The target was a DUF4240 domain-containing protein from Sebaldella.

Target sequence: MKRQSWTEFRKNIEKVIKEFGLSDKLKSVNITQIENIDRKFMQSFVEGGKQSAKFYGWIWEYLKDEISWGKHSPDYKKTSEIIRYTAGSTDEDLYIIFTQTYREKEKFWYYEGRTDAMITVIEETPGIDEFYIFDKKFTWLLGQNHHDVIFATGNEKTERLKKGFEIYG

Starting nanobody, numbered sequentially along the chain: QVKLEESGGGLVQAGRSLRLSCAASEHLSNFQIMGWFRQAPGKERESVAVILIAIDFTSYADSVKGRFTISRDNAKKTLYLQMNSLKPEDTAVYYCAARRATGSGGRSWGQGTQVTVSS

Predicted starting complex, target first:
Amino acid sequence: MKRQSWTEFRKNIEKVIKEFGLSDKLKSVNITQIENIDRKFMQSFVEGGKQSAKFYGWIWEYLKDEISWGKHSPDYKKTSEIIRYTAGSTDEDLYIIFTQTYREKEKFWYYEGRTDAMITVIEETPGIDEFYIFDKKFTWLLGQNHHDVIFATGNEKTERLKKGFEIYG
Amino acid sequence: QVKLEESGGGLVQAGRSLRLSCAASEHLSNFQIMGWFRQAPGKERESVAVILIAIDFTSYADSVKGRFTISRDNAKKTLYLQMNSLKPEDTAVYYCAARRATGSGGRSWGQGTQVTVSS
Repeated sequence: MKRQSWTEFRKNIEKVIKEFGLSDKLKSVNITQIENIDRKFMQSFVEGGKQSAKFYGWIWEYLKDEISWGKHSPDYKKTSEIIRYTAGSTDEDLYIIFTQTYREKEKFWYYEGRTDAMITVIEETPGIDEFYIFDKKFTWLLGQNHHDVIFATGNEKTERLKKGFEIYG
Repeated sequence: QVKLEESGGGLVQAGRSLRLSCAASEHLSNFQIMGWFRQAPGKERESVAVILIAIDFTSYADSVKGRFTISRDNAKKTLYLQMNSLKPEDTAVYYCAARRATGSGGRSWGQGTQVTVSS
């Protein structure tokens, strides 16, 4: 179990939220709910649950069900457009996991809020190299791994990701 | 149902090269992800190299990056791992693994092939 003090990475996320006026649009998940959300995330999206991810590599290597993958040329602006298109609705409250994979291995920082605020944090925060966006009913997942591969599973998100790459990729 | 058959393991001196092969029982386009994994005695199994078939994207563990290359031959239904500049710490049983793009199966594994690197 990781210690509770904030790391530099975590402080950077909070700094961006404050500086861009996002506090009413994106906030850290209540600490009493993290274990439950983490368990449901792993059960819903990860083949073999948390045990497989712990022993075999990166979570994105073990995503369940049909997955769409995409990678564009190194053009950072395309990532935000593809994420926005694939997620769709801007009014839905979602979960996001932020990570800094090699600096903070296996440390997941859970936030909740709106997609537009999530994109701003992804764009402006140093060190975010992997993230997972998912709905609060755990039916779909959209993320980017630390190799800039974007992936989606669940509901219409796999088809939306394919179309997003056709439009913006 | 999916059969994966590794070959090419053996005993090799440090600094030398070895190529592993994994013959699949069906077309590689049927898989969404394939890869090589390894397990040394007394250690956890770890991912070595993976390929996302639909986008032909490859990723490597840090410990092998620059030394190992994953590749495939679709006509031969075969996945390869070229292992250059081998080190004693690369000693392990190497497994090929694959998961179909559609359908309900989980990940399929080969039986493994031993690679032993002597100093």

All structures and outcomes were computed, so each verdict reflects a predicted interface and not an experiment.

The first round tested I55M in the binder's CDR2, where Ile55 lay against target Trp69 and Gly70. The substitution rendered the binder far less potent in prediction than its parent, the starting design. No reliable complex emerged, suggesting that a longer, flexible side chain could not replace compact, branched isoleucine on this strand.

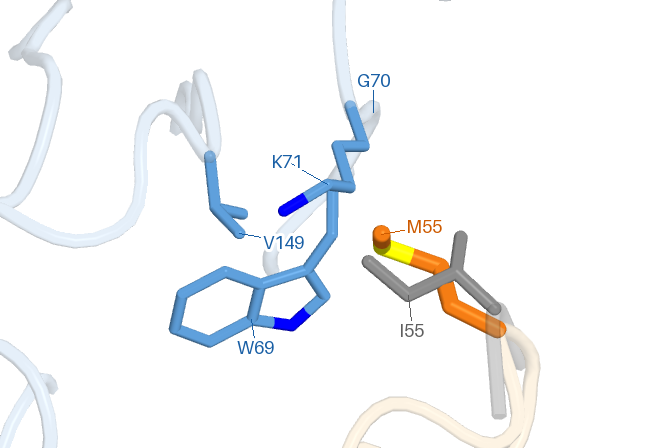
I55M beside target Trp69, Gly70, Lys71 and Val149, with the old side chain gray, the new one orange and target residues blue. Each close-up shows one of several predicted models, with close polar atoms joined by dashes; only those that persist from model to model count as bonds in the text.

Q32L altered CDR1, where Gln32 hydrogen-bonded to the backbone of target Asp65 and Ile67 and rested on Ile67. The resulting binder was predicted to be much looser than the parent. Its placement was uncertain, perhaps because leucine offers nonpolar bulk but cannot make the amide's hydrogen bonds.

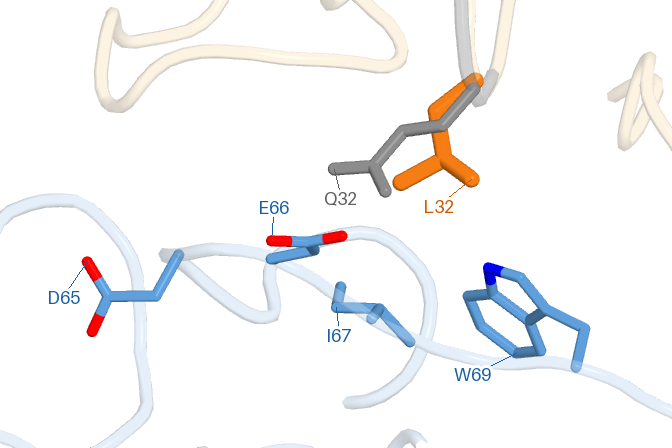
Q32L with target Asp65, Glu66, Ile67 and Trp69.

In CDR3, Arg99 hydrogen-bonded to the backbone of target Leu63 and Asp65. With R99Y, predicted affinity fell. The variant could not be positioned reliably, but a rigid, neutral ring plausibly suited this acidic loop less well than a flexible, positive side chain.

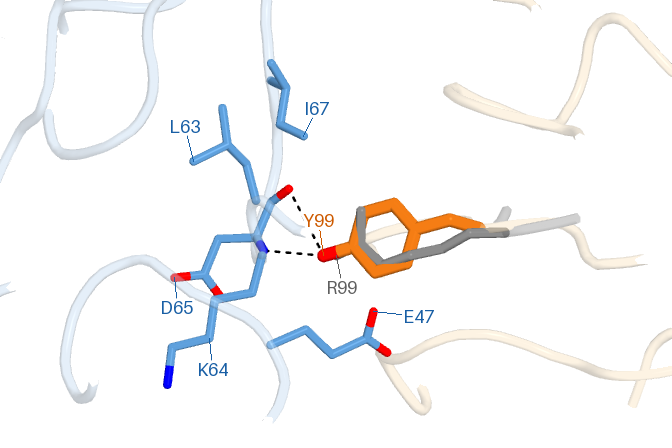
R99Y with target Glu47, Leu63, Lys64, Asp65 and Ile67.

F57D replaced a CDR2 ring that contacted target Lys71, His147 and Val149. It rendered the binder far less potent in the model. No dependable binding mode was found. The small carboxylate probably gave up too much packing for any attraction to Lys71 to compensate.

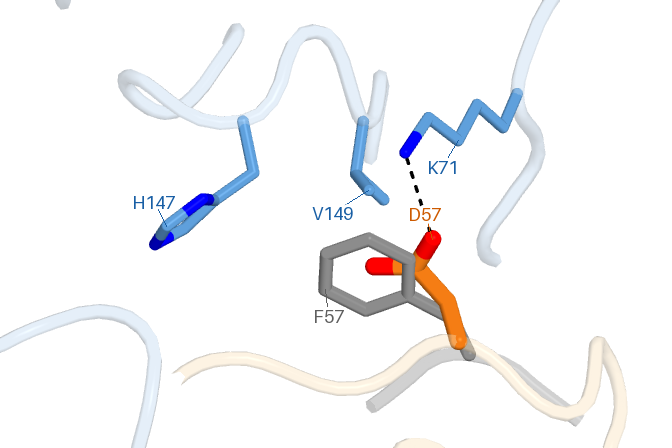
F57D with target Lys71, His147 and Val149.

I55T returned to the binder's contact with target Trp69 and Gly70. The variant was predicted to bind much more loosely than the parent and had no well-defined placement. Threonine keeps the branch but is smaller and polar, so this result and that of methionine suggested a need for both shape and hydrophobicity.

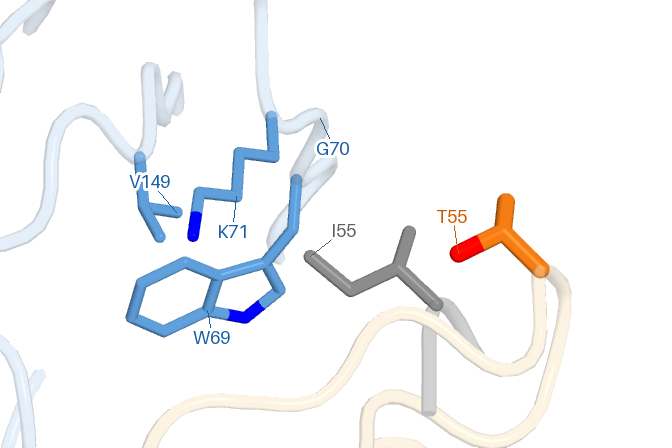
I55T with target Trp69, Gly70, Lys71 and Val149.

The next round combined R99K, G106F and R107Y in CDR3. Arg99 bonded to the backbone of target Leu63 and Asp65, and Gly106 only grazed target Glu47. Arg107 lay against target Tyr62 and hydrogen-bonded to the Glu61 backbone and, through its own backbone, to Glu47. With these substitutions, predicted affinity rose sharply, and the variant became the parent.

Lys99 kept the bond to Leu63, gave up that to Asp65 and formed a salt bridge with Glu47. Phe106 leaned on Glu47, Tyr107 preserved the arginine's contacts, and binder Ile33 switched from target Glu61 to Trp69. The charge pair and added packing may both have helped, although no substitution could be credited alone.

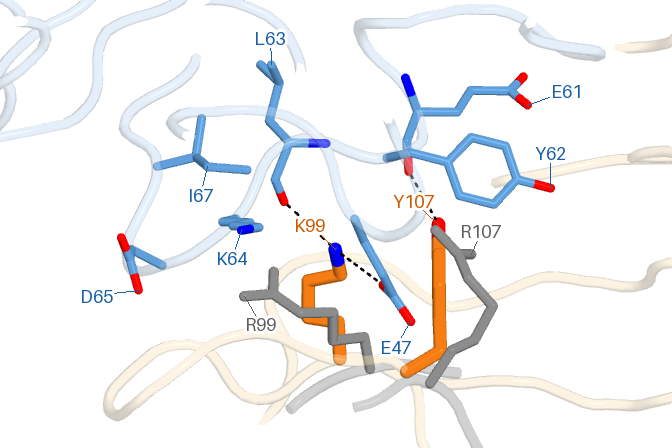
R99K and R107Y with target Glu47, Glu61, Tyr62, Leu63, Lys64, Asp65 and Ile67.

Y107W enlarged the binder ring that sat against target Tyr62 and bonded to Glu47 and the Glu61 backbone. It rendered the binder far less potent in prediction, leaving no credible complex. The indole may have been too wide, or unable to place a donor where both arginine and tyrosine had reached Glu61.

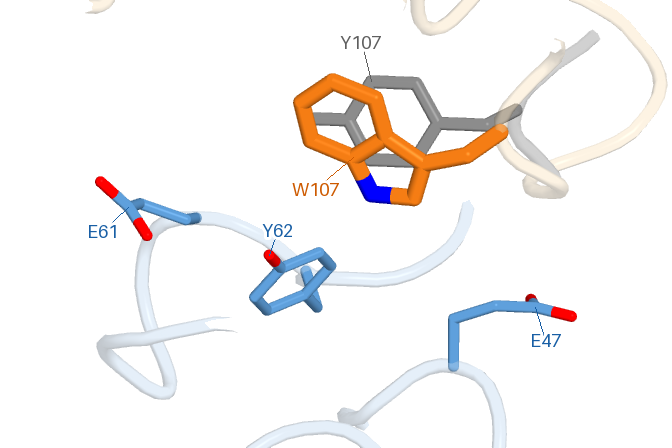
Y107W with target Glu47, Glu61 and Tyr62.

I33Y was evaluated in CDR1, where Ile33 now touched target Trp69. The resulting binder was predicted to be much looser than the parent. The model did not settle on an arrangement, possibly because the larger ring crowded the space beside Trp69.

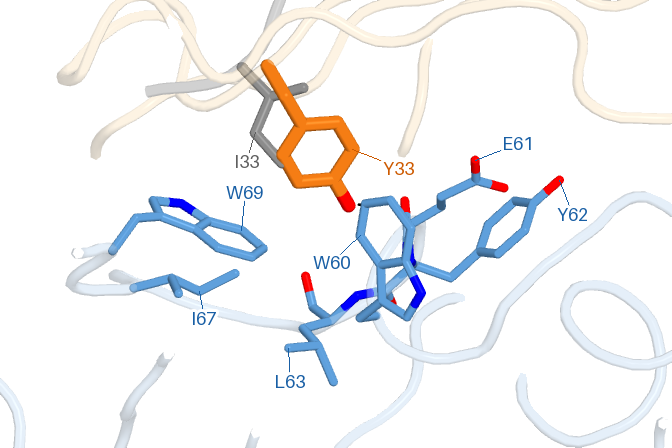
I33Y with target Trp60, Glu61, Tyr62, Leu63, Ile67 and Trp69.

Ser59 in CDR2 hydrogen-bonded to target His147. With S59Y, predicted affinity rose, and the substitution was carried forward. Tyr59 lay against target Trp60, Glu61 and His147 and hydrogen-bonded to Glu61. Binder Tyr107 also gained packing against Glu61, whereas binder Val50 lost it and Gln32 lost its bond to the Asp65 backbone. The ring apparently covered surface that serine could not reach while still offering a hydroxyl.

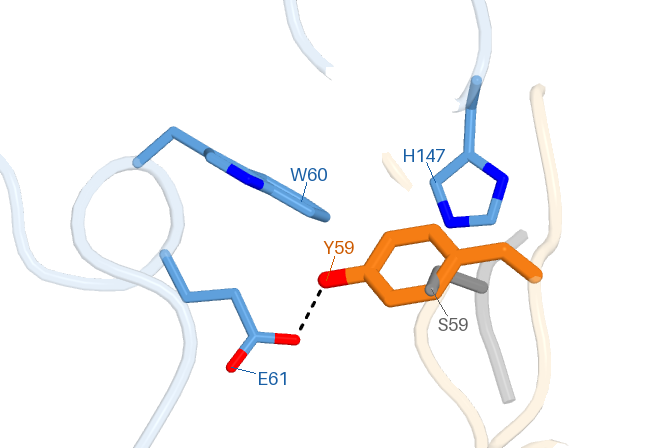
S59Y with target Trp60, Glu61 and His147.

L52Q, F57Y and Y107D were introduced together. In CDR2, Leu52 contacted target Trp69 and Val149, and Phe57 contacted Lys71, His147 and Val149. Tyr107 engaged target Glu47, Glu61 and Tyr62. The combination rendered the binder far less potent in the model, with no trustworthy placement. Added polarity on the nonpolar patch or a carboxylate near the glutamates could have been responsible.

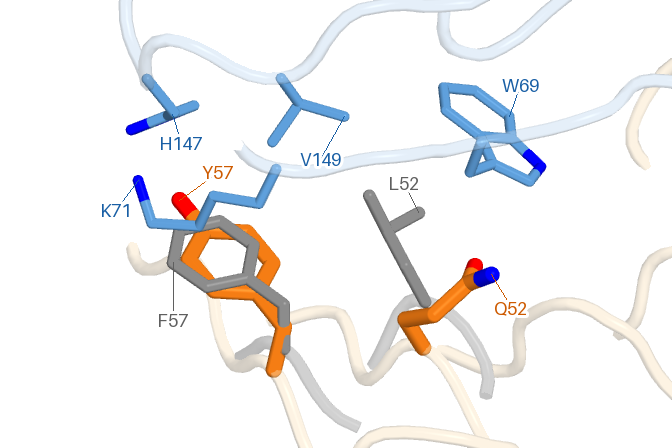
F57Y and L52Q, laid onto the parent's pose, with target Trp69, Lys71, His147 and Val149.

S104D changed a CDR3 serine that only brushed target Asp65. The resulting binder was predicted to be tighter and became the parent. Asp104 formed a backbone-to-backbone hydrogen bond with Asp65. That contact did not explain a preference for the acidic side chain, which may have acted through the loop's conformation.

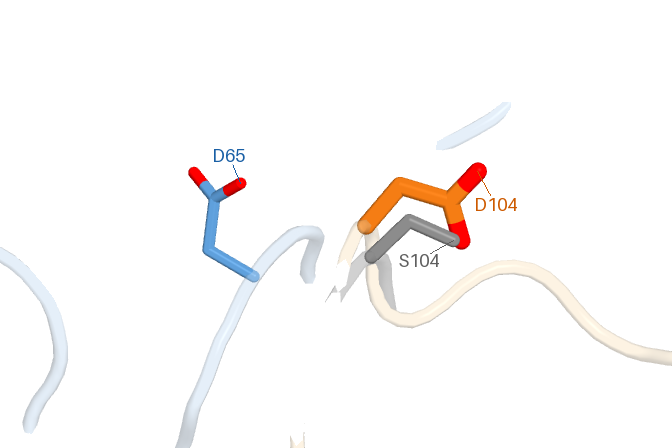
S104D with target Asp65.

The following round combined F57M, Y59D and A101K. Phe57 touched target Lys71, His147 and Val149, Tyr59 engaged Trp60, Glu61 and His147, and Ala101 in CDR3 skimmed Glu66. With these substitutions, predicted affinity fell steeply.

Met57 exchanged Lys71 for Trp60, and Lys101 remained peripheral. Asp59 still touched Trp60 and bonded to His147, but placed its negative charge close to Glu61. Binder Leu52 lost target Val149, while binder Gln32, Glu46 and Val50 gained contacts. Repulsion from Glu61 and the loss of both rings were plausible causes that could not be separated.

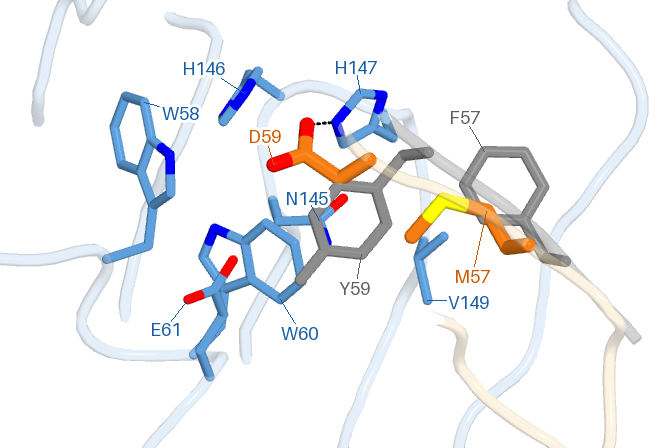
Y59D and F57M with target Trp58, Trp60, Glu61, Asn145, His146, His147 and Val149.

I55T was tested on the current parent, in which Ile55 reached target Val149 as well as Trp69 and Gly70. It again rendered the binder far less potent in prediction, without a reliable complex. The intervening substitutions had apparently not relaxed the need for isoleucine's nonpolar surface.

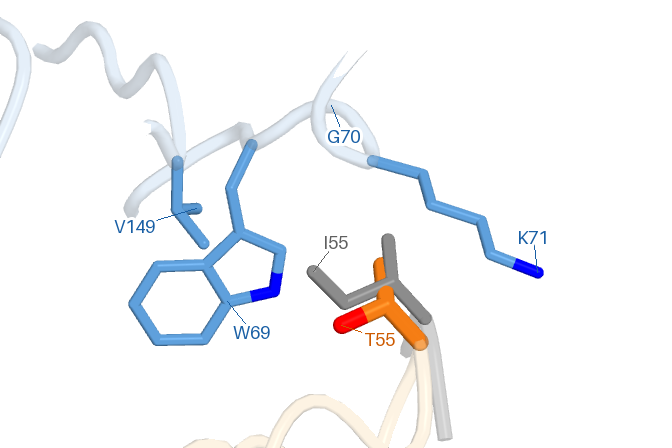
I55T with target Trp69, Gly70, Lys71 and Val149.

K99R, D104Y and Y107D were evaluated together in CDR3. Lys99 bonded to target Glu47 and the Leu63 backbone, Asp104 to the Asp65 backbone, and Tyr107 engaged Glu47, Glu61 and Tyr62. The variant was predicted to be a much looser binder, and its position was unresolved. Because arginine had been accommodated at position 99 in the starting design, the other substitutions were likelier causes, though neither was isolated.

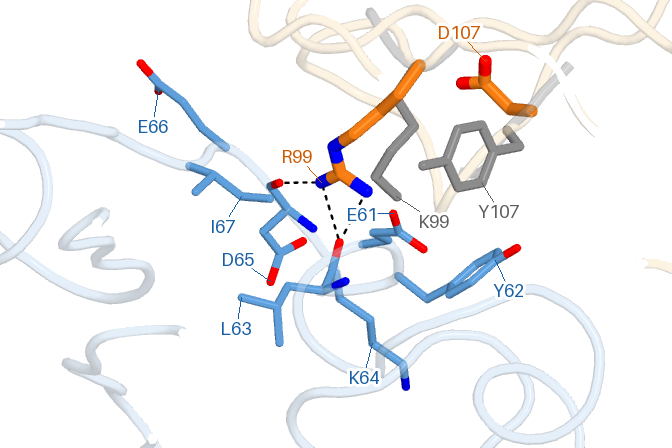
K99R and Y107D with target Glu61, Tyr62, Leu63, Lys64, Asp65, Glu66 and Ile67.

Another round joined Y59H, F106Y and Y107A. Tyr59 contacted target Trp60, Glu61 and His147, Phe106 rested on Glu47 and Lys64, and Tyr107 engaged Glu47, Glu61 and Tyr62. With this set, predicted affinity dropped substantially.

His59 touched target Trp58, Trp60 and His147 and bonded to Glu61 and His147. Ala107 made no lasting contact, and Tyr106 took over its predecessor's hydrogen bonds and packing against Tyr62. Binder Gln32 changed partners, Phe37 gained target Tyr62, and Leu52 and Ile55 lost Val149 and Gly70, respectively. CDR3 seemed to have shifted so that one ring served where two had before, possibly disturbing CDR2.

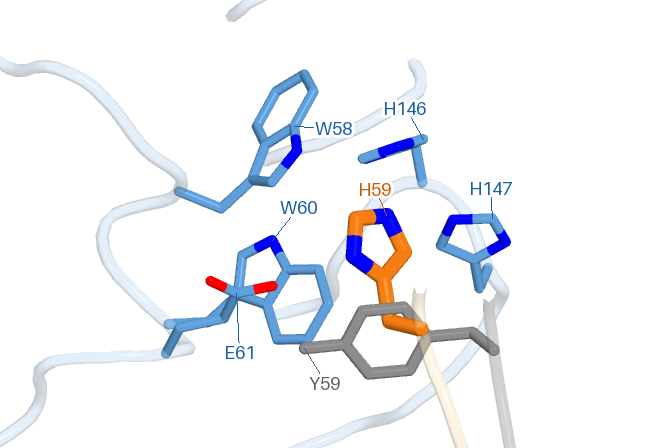
Y59H with target Trp58, Trp60, Glu61, His146 and His147.

I33L, A101D and D104Y altered binder residues that respectively touched target Trp69, grazed Glu66 and bonded to the Asp65 backbone. Together they rendered the binder far less potent in the model. Leu33 only brushed target Glu61, Asp101 stayed marginal to Glu66, and Tyr104 merely skimmed Lys64 and Asp65. Binder Phe106 also lost target Lys64. The loss of the Trp69 contact and the backbone bond may both have contributed.

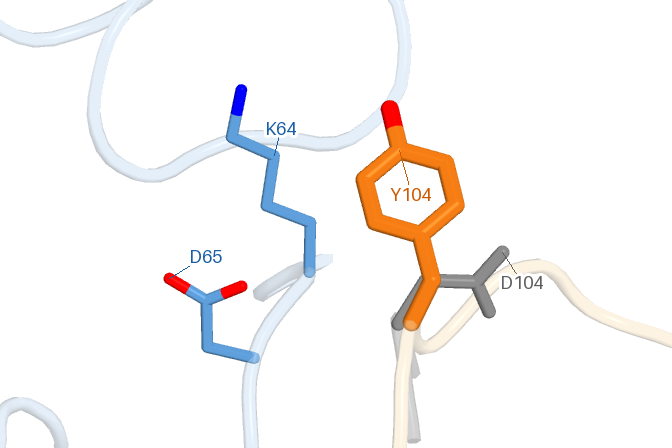
D104Y with target Lys64 and Asp65.

F57L replaced the binder ring spanning target Lys71, His147 and Val149. The resulting binder was predicted to be looser than the parent. Leu57 retained only Lys71, and binder Ile55 lost Val149. The decline was milder than with aspartate, suggesting that hydrophobicity helped but that the broad ring was needed to cover the patch.

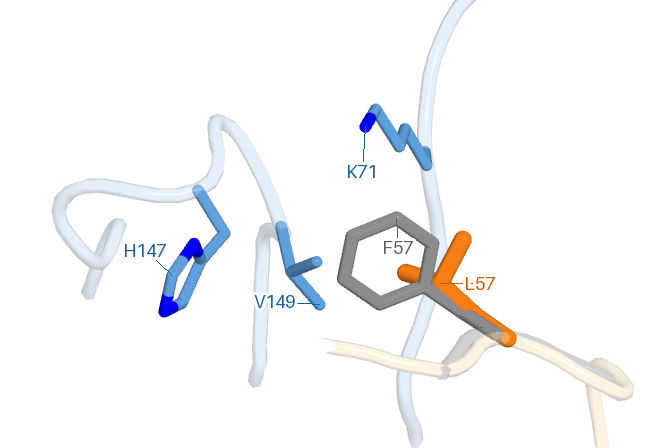
F57L with target Lys71, His147 and Val149.

The best design carried S59Y, R99K, S104D, G106F and R107Y. It had a confidently modelled interface and was predicted to bind far better than the starting nanobody.

Final sequence: QVKLEESGGGLVQAGRSLRLSCAASEHLSNFQIMGWFRQAPGKERESVAVILIAIDFTYYADSVKGRFTISRDNAKKTLYLQMNSLKPEDTAVYYCAAKRATGDGFYSWGQGTQVTVSS

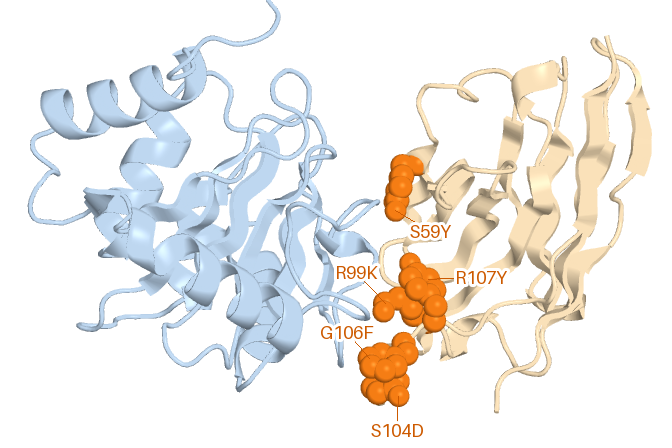
The final complex, with the target pale blue, the binder pale orange and side chains that differ from the start as orange spheres.

The predictions favored nonpolar coverage of target Trp69, Gly70, Lys71, His147 and Val149, supplied by binder Ile33, Leu52, Ile55 and Phe57. Isoleucine was preferred at 33 and 55, and phenylalanine at 57. Beside this patch, they favored a hydrogen-bonding glutamine at 32 for the target loop around Asp65, and a tyrosine at 59 that covered Trp60 and His147 while bonding to Glu61. Framework Glu44 and Ser47 added contacts with target Tyr56 and Glu61 but were not varied.

In CDR3, the favored arrangement was a positive Lys99 paired with target Glu47, Phe106 against Glu47 and Lys64, and Tyr107 against Glu61 and Tyr62, all introduced as a group, together with Asp104 bonded through its backbone to Asp65. The predictions disfavored tyrosine at 33 or 99, leucine at 32, methionine or threonine at 55, aspartate or leucine at 57, and tryptophan at 107. Acidic residues at 59 or 107, near target Glu61, also appeared unfavorable, although they were tested only in combinations.